# Side-chain replacements in a nanobody against a bacterial alpha-beta barrel protein

The target is a bacterial stress responsive alpha-beta barrel domain protein, and the sequence used may represent a single domain. Its site combines a helical surface, the adjoining loop and a beta strand.

Target sequence: MTGAGRTEEKLMLKHIVFIKFKKDATEAEIADMEKGLRALPSIIPEIKGFEFGRDVVRAERSYDFALVAAFADLDAMKRYQVHPSHVEVVGKVKKVAEGLLAVDFTY

Starting nanobody (VHH): QLQLVESGGGLVQAGGSLRLSCTASGSSVVMGWFRQGPGKEREFVASIDVGDGTNYYVDSVKGRFTISRDNAKNTLYLQMNSLKSEDTAVYYCAAHTQTGGSFRQHWGKGTRVTVSS

Computed backbone of the complex, before any changes:
Amino acid sequence: MTGAGRTEEKLMLKHIVFIKFKKDATEAEIADMEKGLRALPSIIPEIKGFEFGRDVVRAERSYDFALVAAFADLDAMKRYQVHPSHVEVVGKVKKVAEGLLAVDFTY
Amino acid sequence: QLQLVESGGGLVQAGGSLRLSCTASGSSVVMGWFRQGPGKEREFVASIDVGDGTNYYVDSVKGRFTISRDNAKNTLYLQMNSLKSEDTAVYYCAAHTQTGGSFRQHWGKGTRVTVSS
Repeated sequence: MTGAGRTEEKLMLKHIVFIKFKKDATEAEIADMEKGLRALPSIIPEIKGFEFGRDVVRAERSYDFALVAAFADLDAMKRYQVHPSHVEVVGKVKKVAEGLLAVDFTY
Repeated sequence: QLQLVESGGGLVQAGGSLRLSCTASGSSVVMGWFRQGPGKEREFVASIDVGDGTNYYVDSVKGRFTISRDNAKNTLYLQMNSLKSEDTAVYYCAAHTQTGGSFRQHWGKGTRVTVSS
């Protein structure tokens, strides 16, 4: 449990999502997704960090949008994922996304 | 750094009303209230989008609590009516600021609400 000569350390979880938008996704639909996302930290106490934005480089390898979130642990992220407000935002993401990638790591 | 100062807590009889206030030292994109009852985890109560006023409530307070904001005073309110003993908690003001895509959460120190029978 304890490291040699150190106090207990708790790792957190980083959740990273990249979104590729459908070619016909409208600005109104994307803005609606963004509005849903920005409400989540005010509703879901498990969220310990939350950043998102649109890609500004627009290279051939670029996706269009990223979300970076932080949680205390995997159980906290699971509660976030099933939270009704998050489920509503997933619906908005589905309207605009043709591709989605995720990476989850402890830090 | 964003400062949040709550006021308006106190002792009130069941069925009574209280209005909480939270004054923010700067701009935010979403504000809200959380509460923590004795021996319980902090839970969401209500939030409001600063731009367009879209609001959200936990089911247990719908119809009894109203969140609102005075933009000119940069002040958030929670009107709590028909209070019940289970509403007893420390109420925390929360605000989320945005710089680019970055959201930061800020908390006040809390104001205690005690509902007695």

Numbering is sequential along each chain and follows no antibody scheme. Residues belong to the nanobody unless labelled as the target's. All structures and binding outcomes here are computed, and none has been measured. Each variant is built on the current lead, initially the starting nanobody, and compared with it.

## 1. Q105R

Q105 only grazes target P41. With arginine in its place, predicted affinity increases, and the variant becomes the current lead. R105 hydrogen-bonds to the backbone of target P41, I44 and I47. Its long side chain and guanidinium group probably suit the carbonyl oxygens exposed where the helix ends.

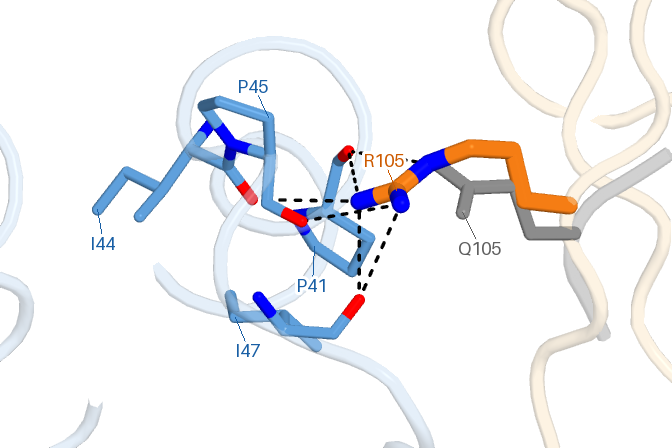
Q105R is shown near target P41, I44, P45 and I47, with the old side chain gray, the new one orange and target residues blue. Each close-up shows one of several predicted models, with close polar atoms joined by dashes; only those that persist from model to model count as bonds in the text.

## 2. T54E

T54 lies against target K35 and hydrogen-bonds to it. Glutamate is disfavored by the calculation, so threonine stays. E54 and D49 both form salt bridges with target K35, but F34 loses contact with target I43, and R105 its bond to target I44. An exposed charge pair may not repay these losses and the cost of shedding water.

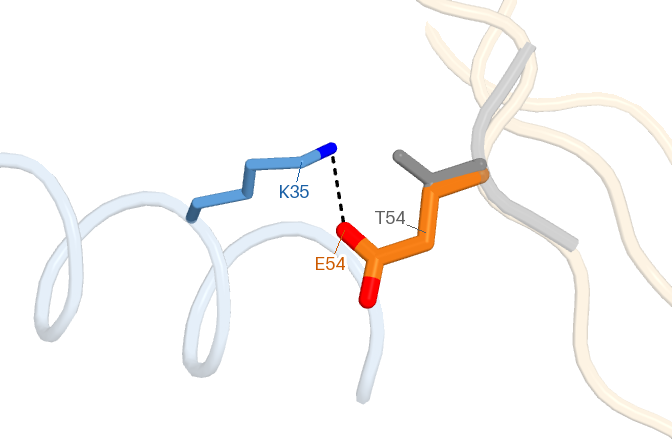
T54E is shown beside target K35.

## 3. G101L

G101 makes a main-chain hydrogen bond with the backbone of target F52. Leucine brings a large predicted loss and is discarded. The variant cannot be placed reliably on the target. Pairing with the strand may require glycine's small size or its unusual backbone angles.

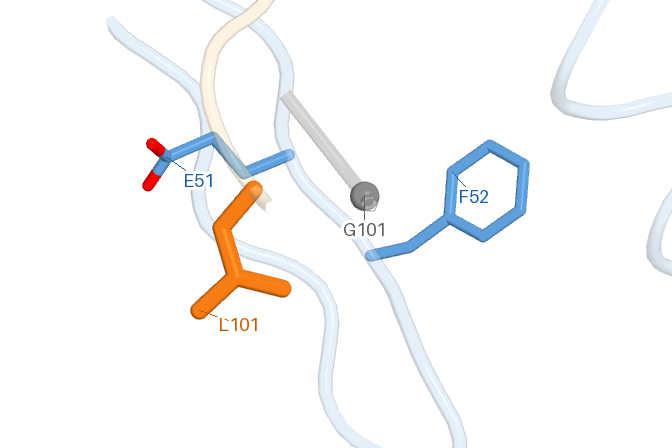
G101L is laid onto the earlier design's pose near target E51 and F52.

## 4. R105S

R105 bonds to the backbone of target P41, I44 and I47. The serine variant is inferior by the score, and arginine remains. S105 makes no lasting contact, and H96 also loses its bond to the backbone of target P41. Losing both attachments together plausibly loosens this end of the site.

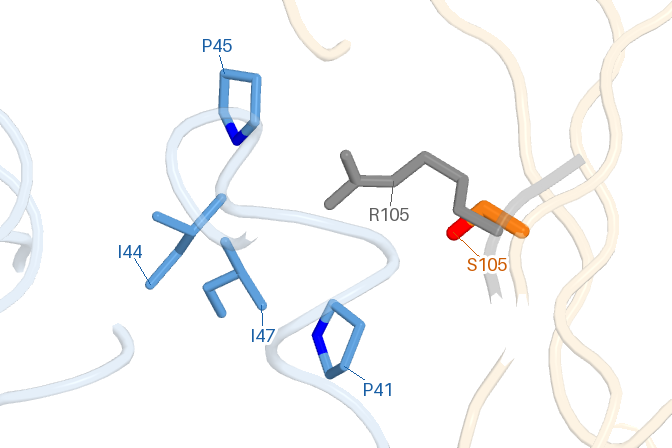
R105S is shown with target P41, I44, P45 and I47.

## 5. V30L/R105P

In the current lead, V30 rests on target R38 and S42, while R105 bonds to the backbone around the target loop. The pair of replacements gives a predicted gain, and both are carried forward. L30 contacts target S42, and P105 merely brushes target K48. S47 now packs against target S42, and D49 forms a salt bridge with target K35. A better fit along the helix may offset the lost arginine bonds, though this variant alone cannot apportion the credit.

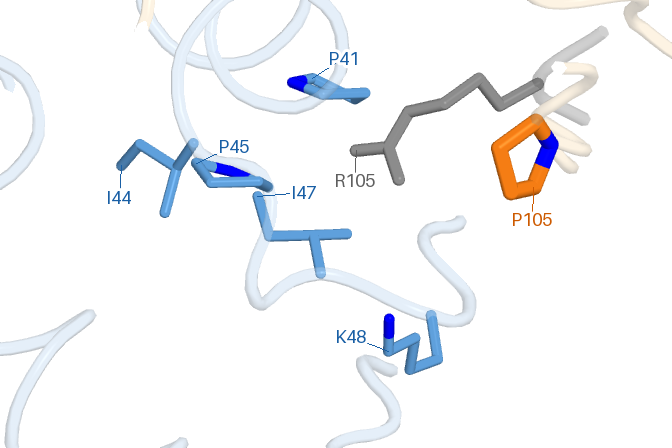
R105P is shown near target P41, I44, P45, I47 and K48.

## 6. H96V

H96 sits against target P41 and hydrogen-bonds to its backbone. Predicted affinity is far lower with valine, so histidine is kept. No dependable bound arrangement emerges. Valine's side chain cannot donate a hydrogen bond, which may matter especially when P105 offers none either.

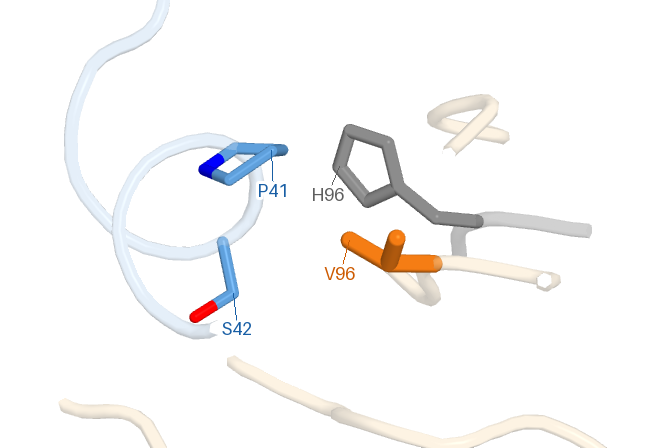
H96V is shown beside target P41 and S42.

## 7. L30V

L30 contacts target S42. Predicted affinity decreases on returning to valine, and leucine stays. V30 touches target R38 and S42, yet packing is lost between F34 and target I43 and between S47 and target S42, as is the D49 salt bridge to target K35. This reversal isolates a benefit of leucine, which seems to lie in how it seats the surrounding interface.

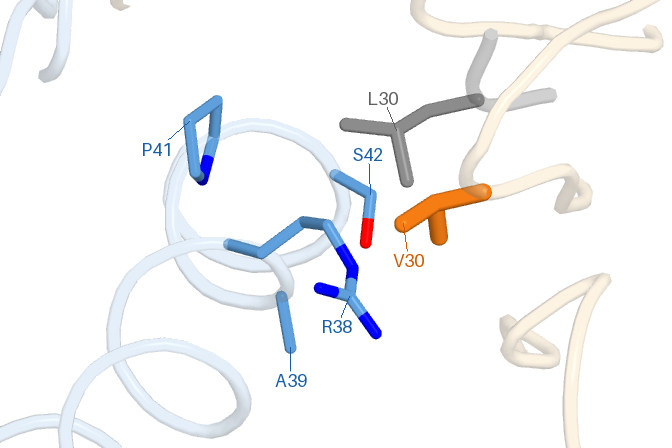
L30V is shown with target R38, A39, P41 and S42.

## 8. D52P

D52 forms a salt bridge with target K35. Proline is strongly disfavored by the calculation and is not retained. P52 has no persistent target contact, and D49 also loses its bridge to target K35. The missing charge pairing is a likely cause, although proline may also distort the nanobody loop.

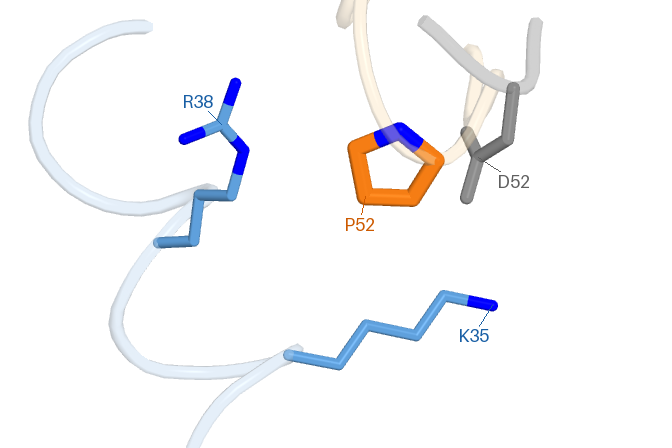
D52P is shown near target K35 and R38.

## 9. S47R/P105T

S47 packs against target S42 and hydrogen-bonds to it, while P105 scarcely reaches target K48. This variant is far inferior by the score, leaving the current lead unchanged. Its position on the target is uncertain. Arginine may be too bulky for the space that serine fills against the helix, but the effect of threonine cannot be separated.

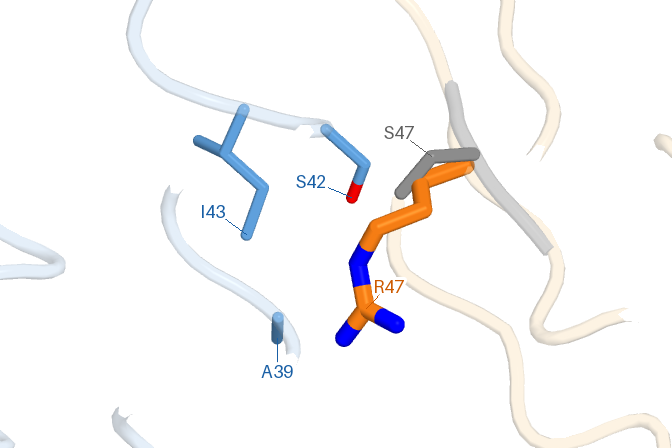
S47R is laid onto the earlier design's pose near target A39, S42 and I43.

## 10. D52E/Y56L

D52 pairs with target K35, and Y56 covers target A39 and I43. The result is a large predicted loss, and neither replacement is kept. The calculation finds no convincing complex. Glutamate preserves charge but alters reach, and leucine preserves hydrophobicity but lacks the broad ring, so either could spoil the fit.

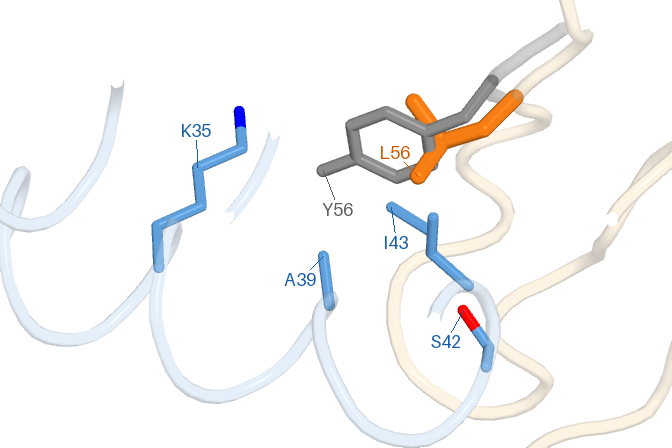
Y56L is shown with target K35, A39, S42 and I43.

## 11. F103V

F103 lies against target R38, P41, F50 and F52, and its main chain bonds to that of target F50. Valine is favored by the calculation and enters the current lead. V103 keeps the backbone bond and the contacts with target R38 and P41. Elsewhere, L30 gains packing with target A39, H96 with target S42 and Q98 with target R38, although other contacts disappear, including the S102 bond to target E51. In this background, a smaller side chain may let its neighbors settle closer to the helix.

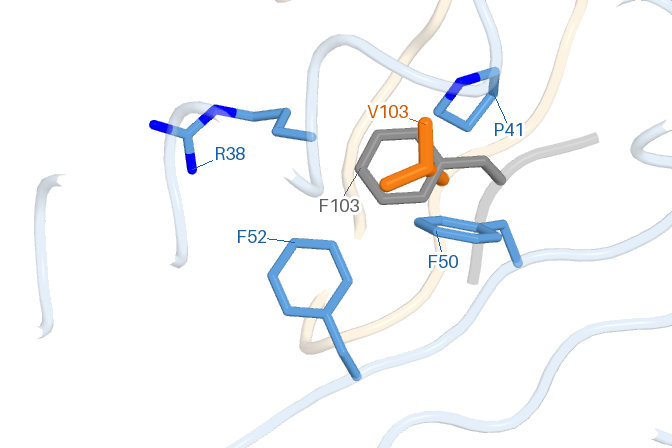
F103V is shown among target R38, P41, F50 and F52.

## 12. P105R

P105 now makes no stable target contact. Predicted affinity is essentially unchanged with arginine, so the current lead keeps proline. R105 restores the bonds to the backbone of target P41, I44 and I47. The contacts do not explain why these bring no net benefit.

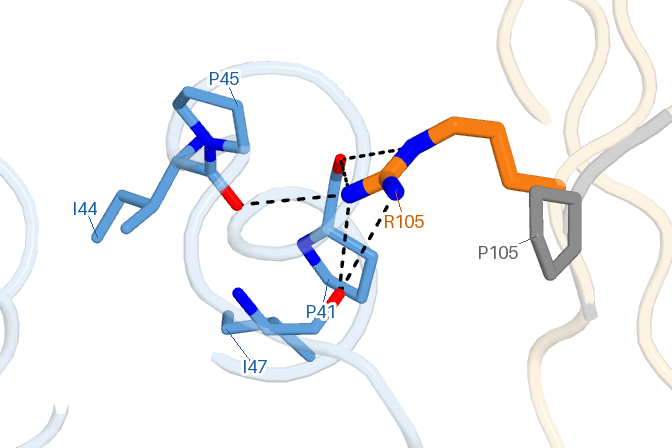
P105R is shown near target P41, I44, P45 and I47.

## 13. H96V/S102T/P105R

H96 touches target P41 and S42 and bonds to the backbone of the former. S102 skims target F50 and E51, and P105 remains unengaged. Together the replacements are superior by the score, and all are carried forward.

V96 retains the packing of histidine, while T102 packs against target E51 and hydrogen-bonds to it. R105 bonds to the backbone of target P41, I44, P45 and I47 and rests on both prolines. Alone, H96V gave a large predicted loss in an earlier lead, and P105R was neutral. Arginine may now supply the backbone bonding that valine gives up, although T102 or V103 could also account for the difference.

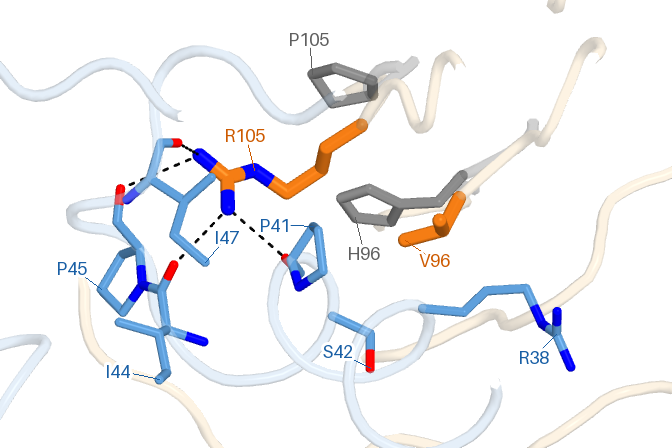
P105R and H96V are shown with target R38, P41, S42, I44, P45 and I47.

## 14. D49Y/V103F

At this stage D49 has only a glancing contact with target K35. V103 touches target P41, F50 and F52 and keeps its main-chain bond. Predicted affinity is higher for the double replacement, which becomes the current lead.

Y49 lies across target K35, R38 and A39 and hydrogen-bonds to the backbone of target K35. F103 contacts target R38, F50 and F52 with the main-chain bond intact, while Q98 releases target R38. Lysine and arginine have long hydrocarbon stems, which probably give the rings a useful surface. Since valine was preferred at 103 earlier, tyrosine may drive the gain, but no variant isolates it.

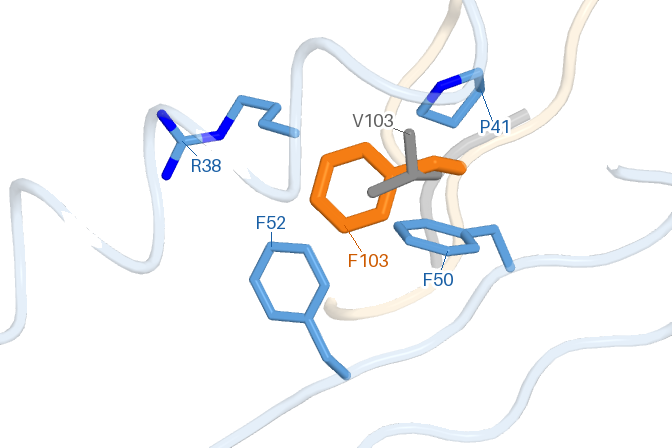
V103F is shown among target R38, P41, F50 and F52.

## 15. L30V/T102Y/F103M

L30 spans target R38, A39 and S42, T102 hydrogen-bonds to target E51, and F103 contacts target R38, F50 and F52. Predicted affinity decreases sharply, and the current lead stands. V30 reaches only target S42, and Y102 touches target E51 without the hydrogen bond. M103 preserves the contacts of phenylalanine and adds target P41. As in variant 7, S47 loses its packing with target S42, so V30 probably contributes, though the other replacements may share the blame.

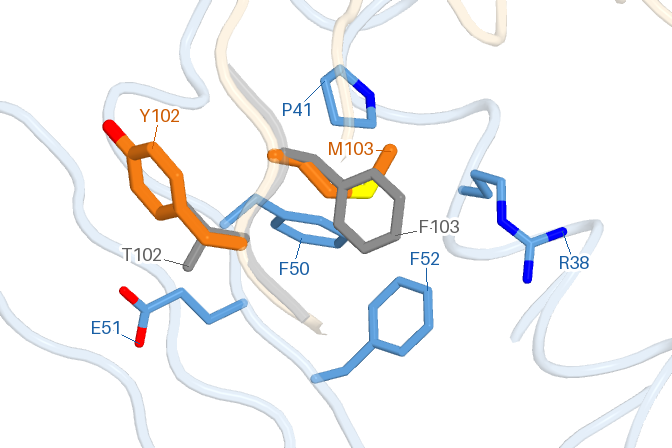
F103M and T102Y are shown with target R38, P41, F50, E51 and F52.

## 16. S47L/G101N

S47 touches and hydrogen-bonds to target S42, and G101 pairs with the backbone of target F52. The calculation strongly disfavors this variant, and it is set aside. No reliable binding geometry is found. Both replacements enlarge a small interface residue, as in variants 3 and 9, which suggests crowding at one or both positions.

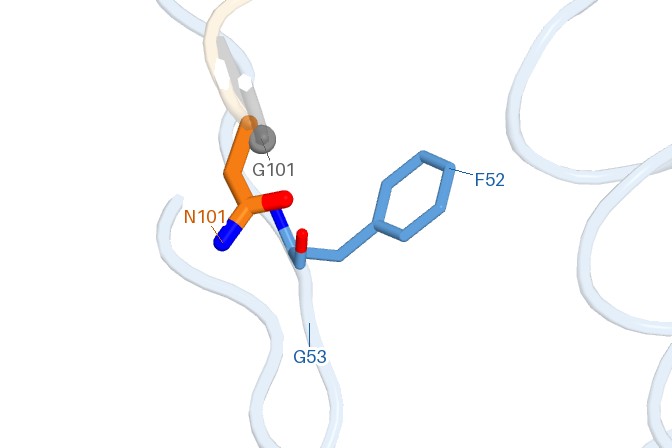
G101N is shown beside target F52 and G53.

## The resulting design

Variant 14 is the best of the series, differing from the start by V30L/D49Y/H96V/S102T/Q105R. Its predicted affinity is far higher than that of the starting nanobody, and its interface is modelled with confidence.

Final sequence: QLQLVESGGGLVQAGGSLRLSCTASGSSVLMGWFRQGPGKEREFVASIYVGDGTNYYVDSVKGRFTISRDNAKNTLYLQMNSLKSEDTAVYYCAAVTQTGGTFRRHWGKGTRVTVSS

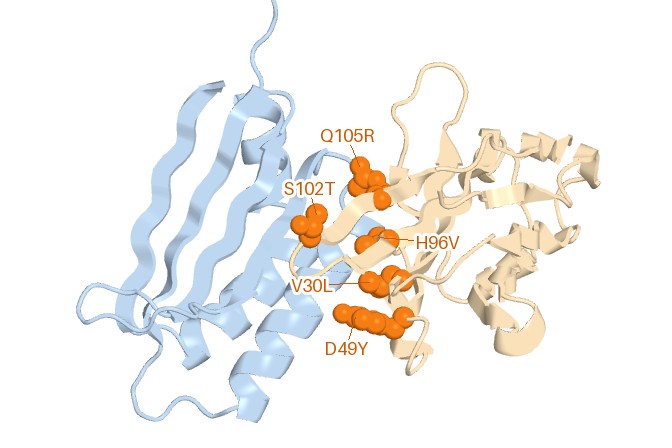
The final complex shows the target in pale blue and the nanobody in pale orange, with side chains that differ from the start as orange spheres.

## What this target wants from a binder

Along the target helix, the predictions favor broad nonpolar and aromatic coverage. L30 and Y49 lie over target R38 and A39, V96 meets target P41 and S42, and F34, F44 and Y56 gather around target I43. Short polar side chains complete this surface, with S47 bonding to target S42, and D52 and T54 engaging target K35.

Along the target strand, they favor main-chain pairing through G101 and residue 103, with T102 bonding to target E51. Position 103 takes a hydrophobic side chain whose best size may depend on its neighbors. Where the helix ends, they favor a hydrogen-bond donor for the target backbone, supplied by R105 in the final design and by H96 in leads carrying P105.

The predictions argue against enlarging G101, placing proline at 52 or glutamate at 54, shortening L30 to valine, and leaving both 96 and 105 without a bond to the target backbone. Bulky residues at 47 and the D52E/Y56L pair are also disfavored, although that evidence comes only from combined replacements.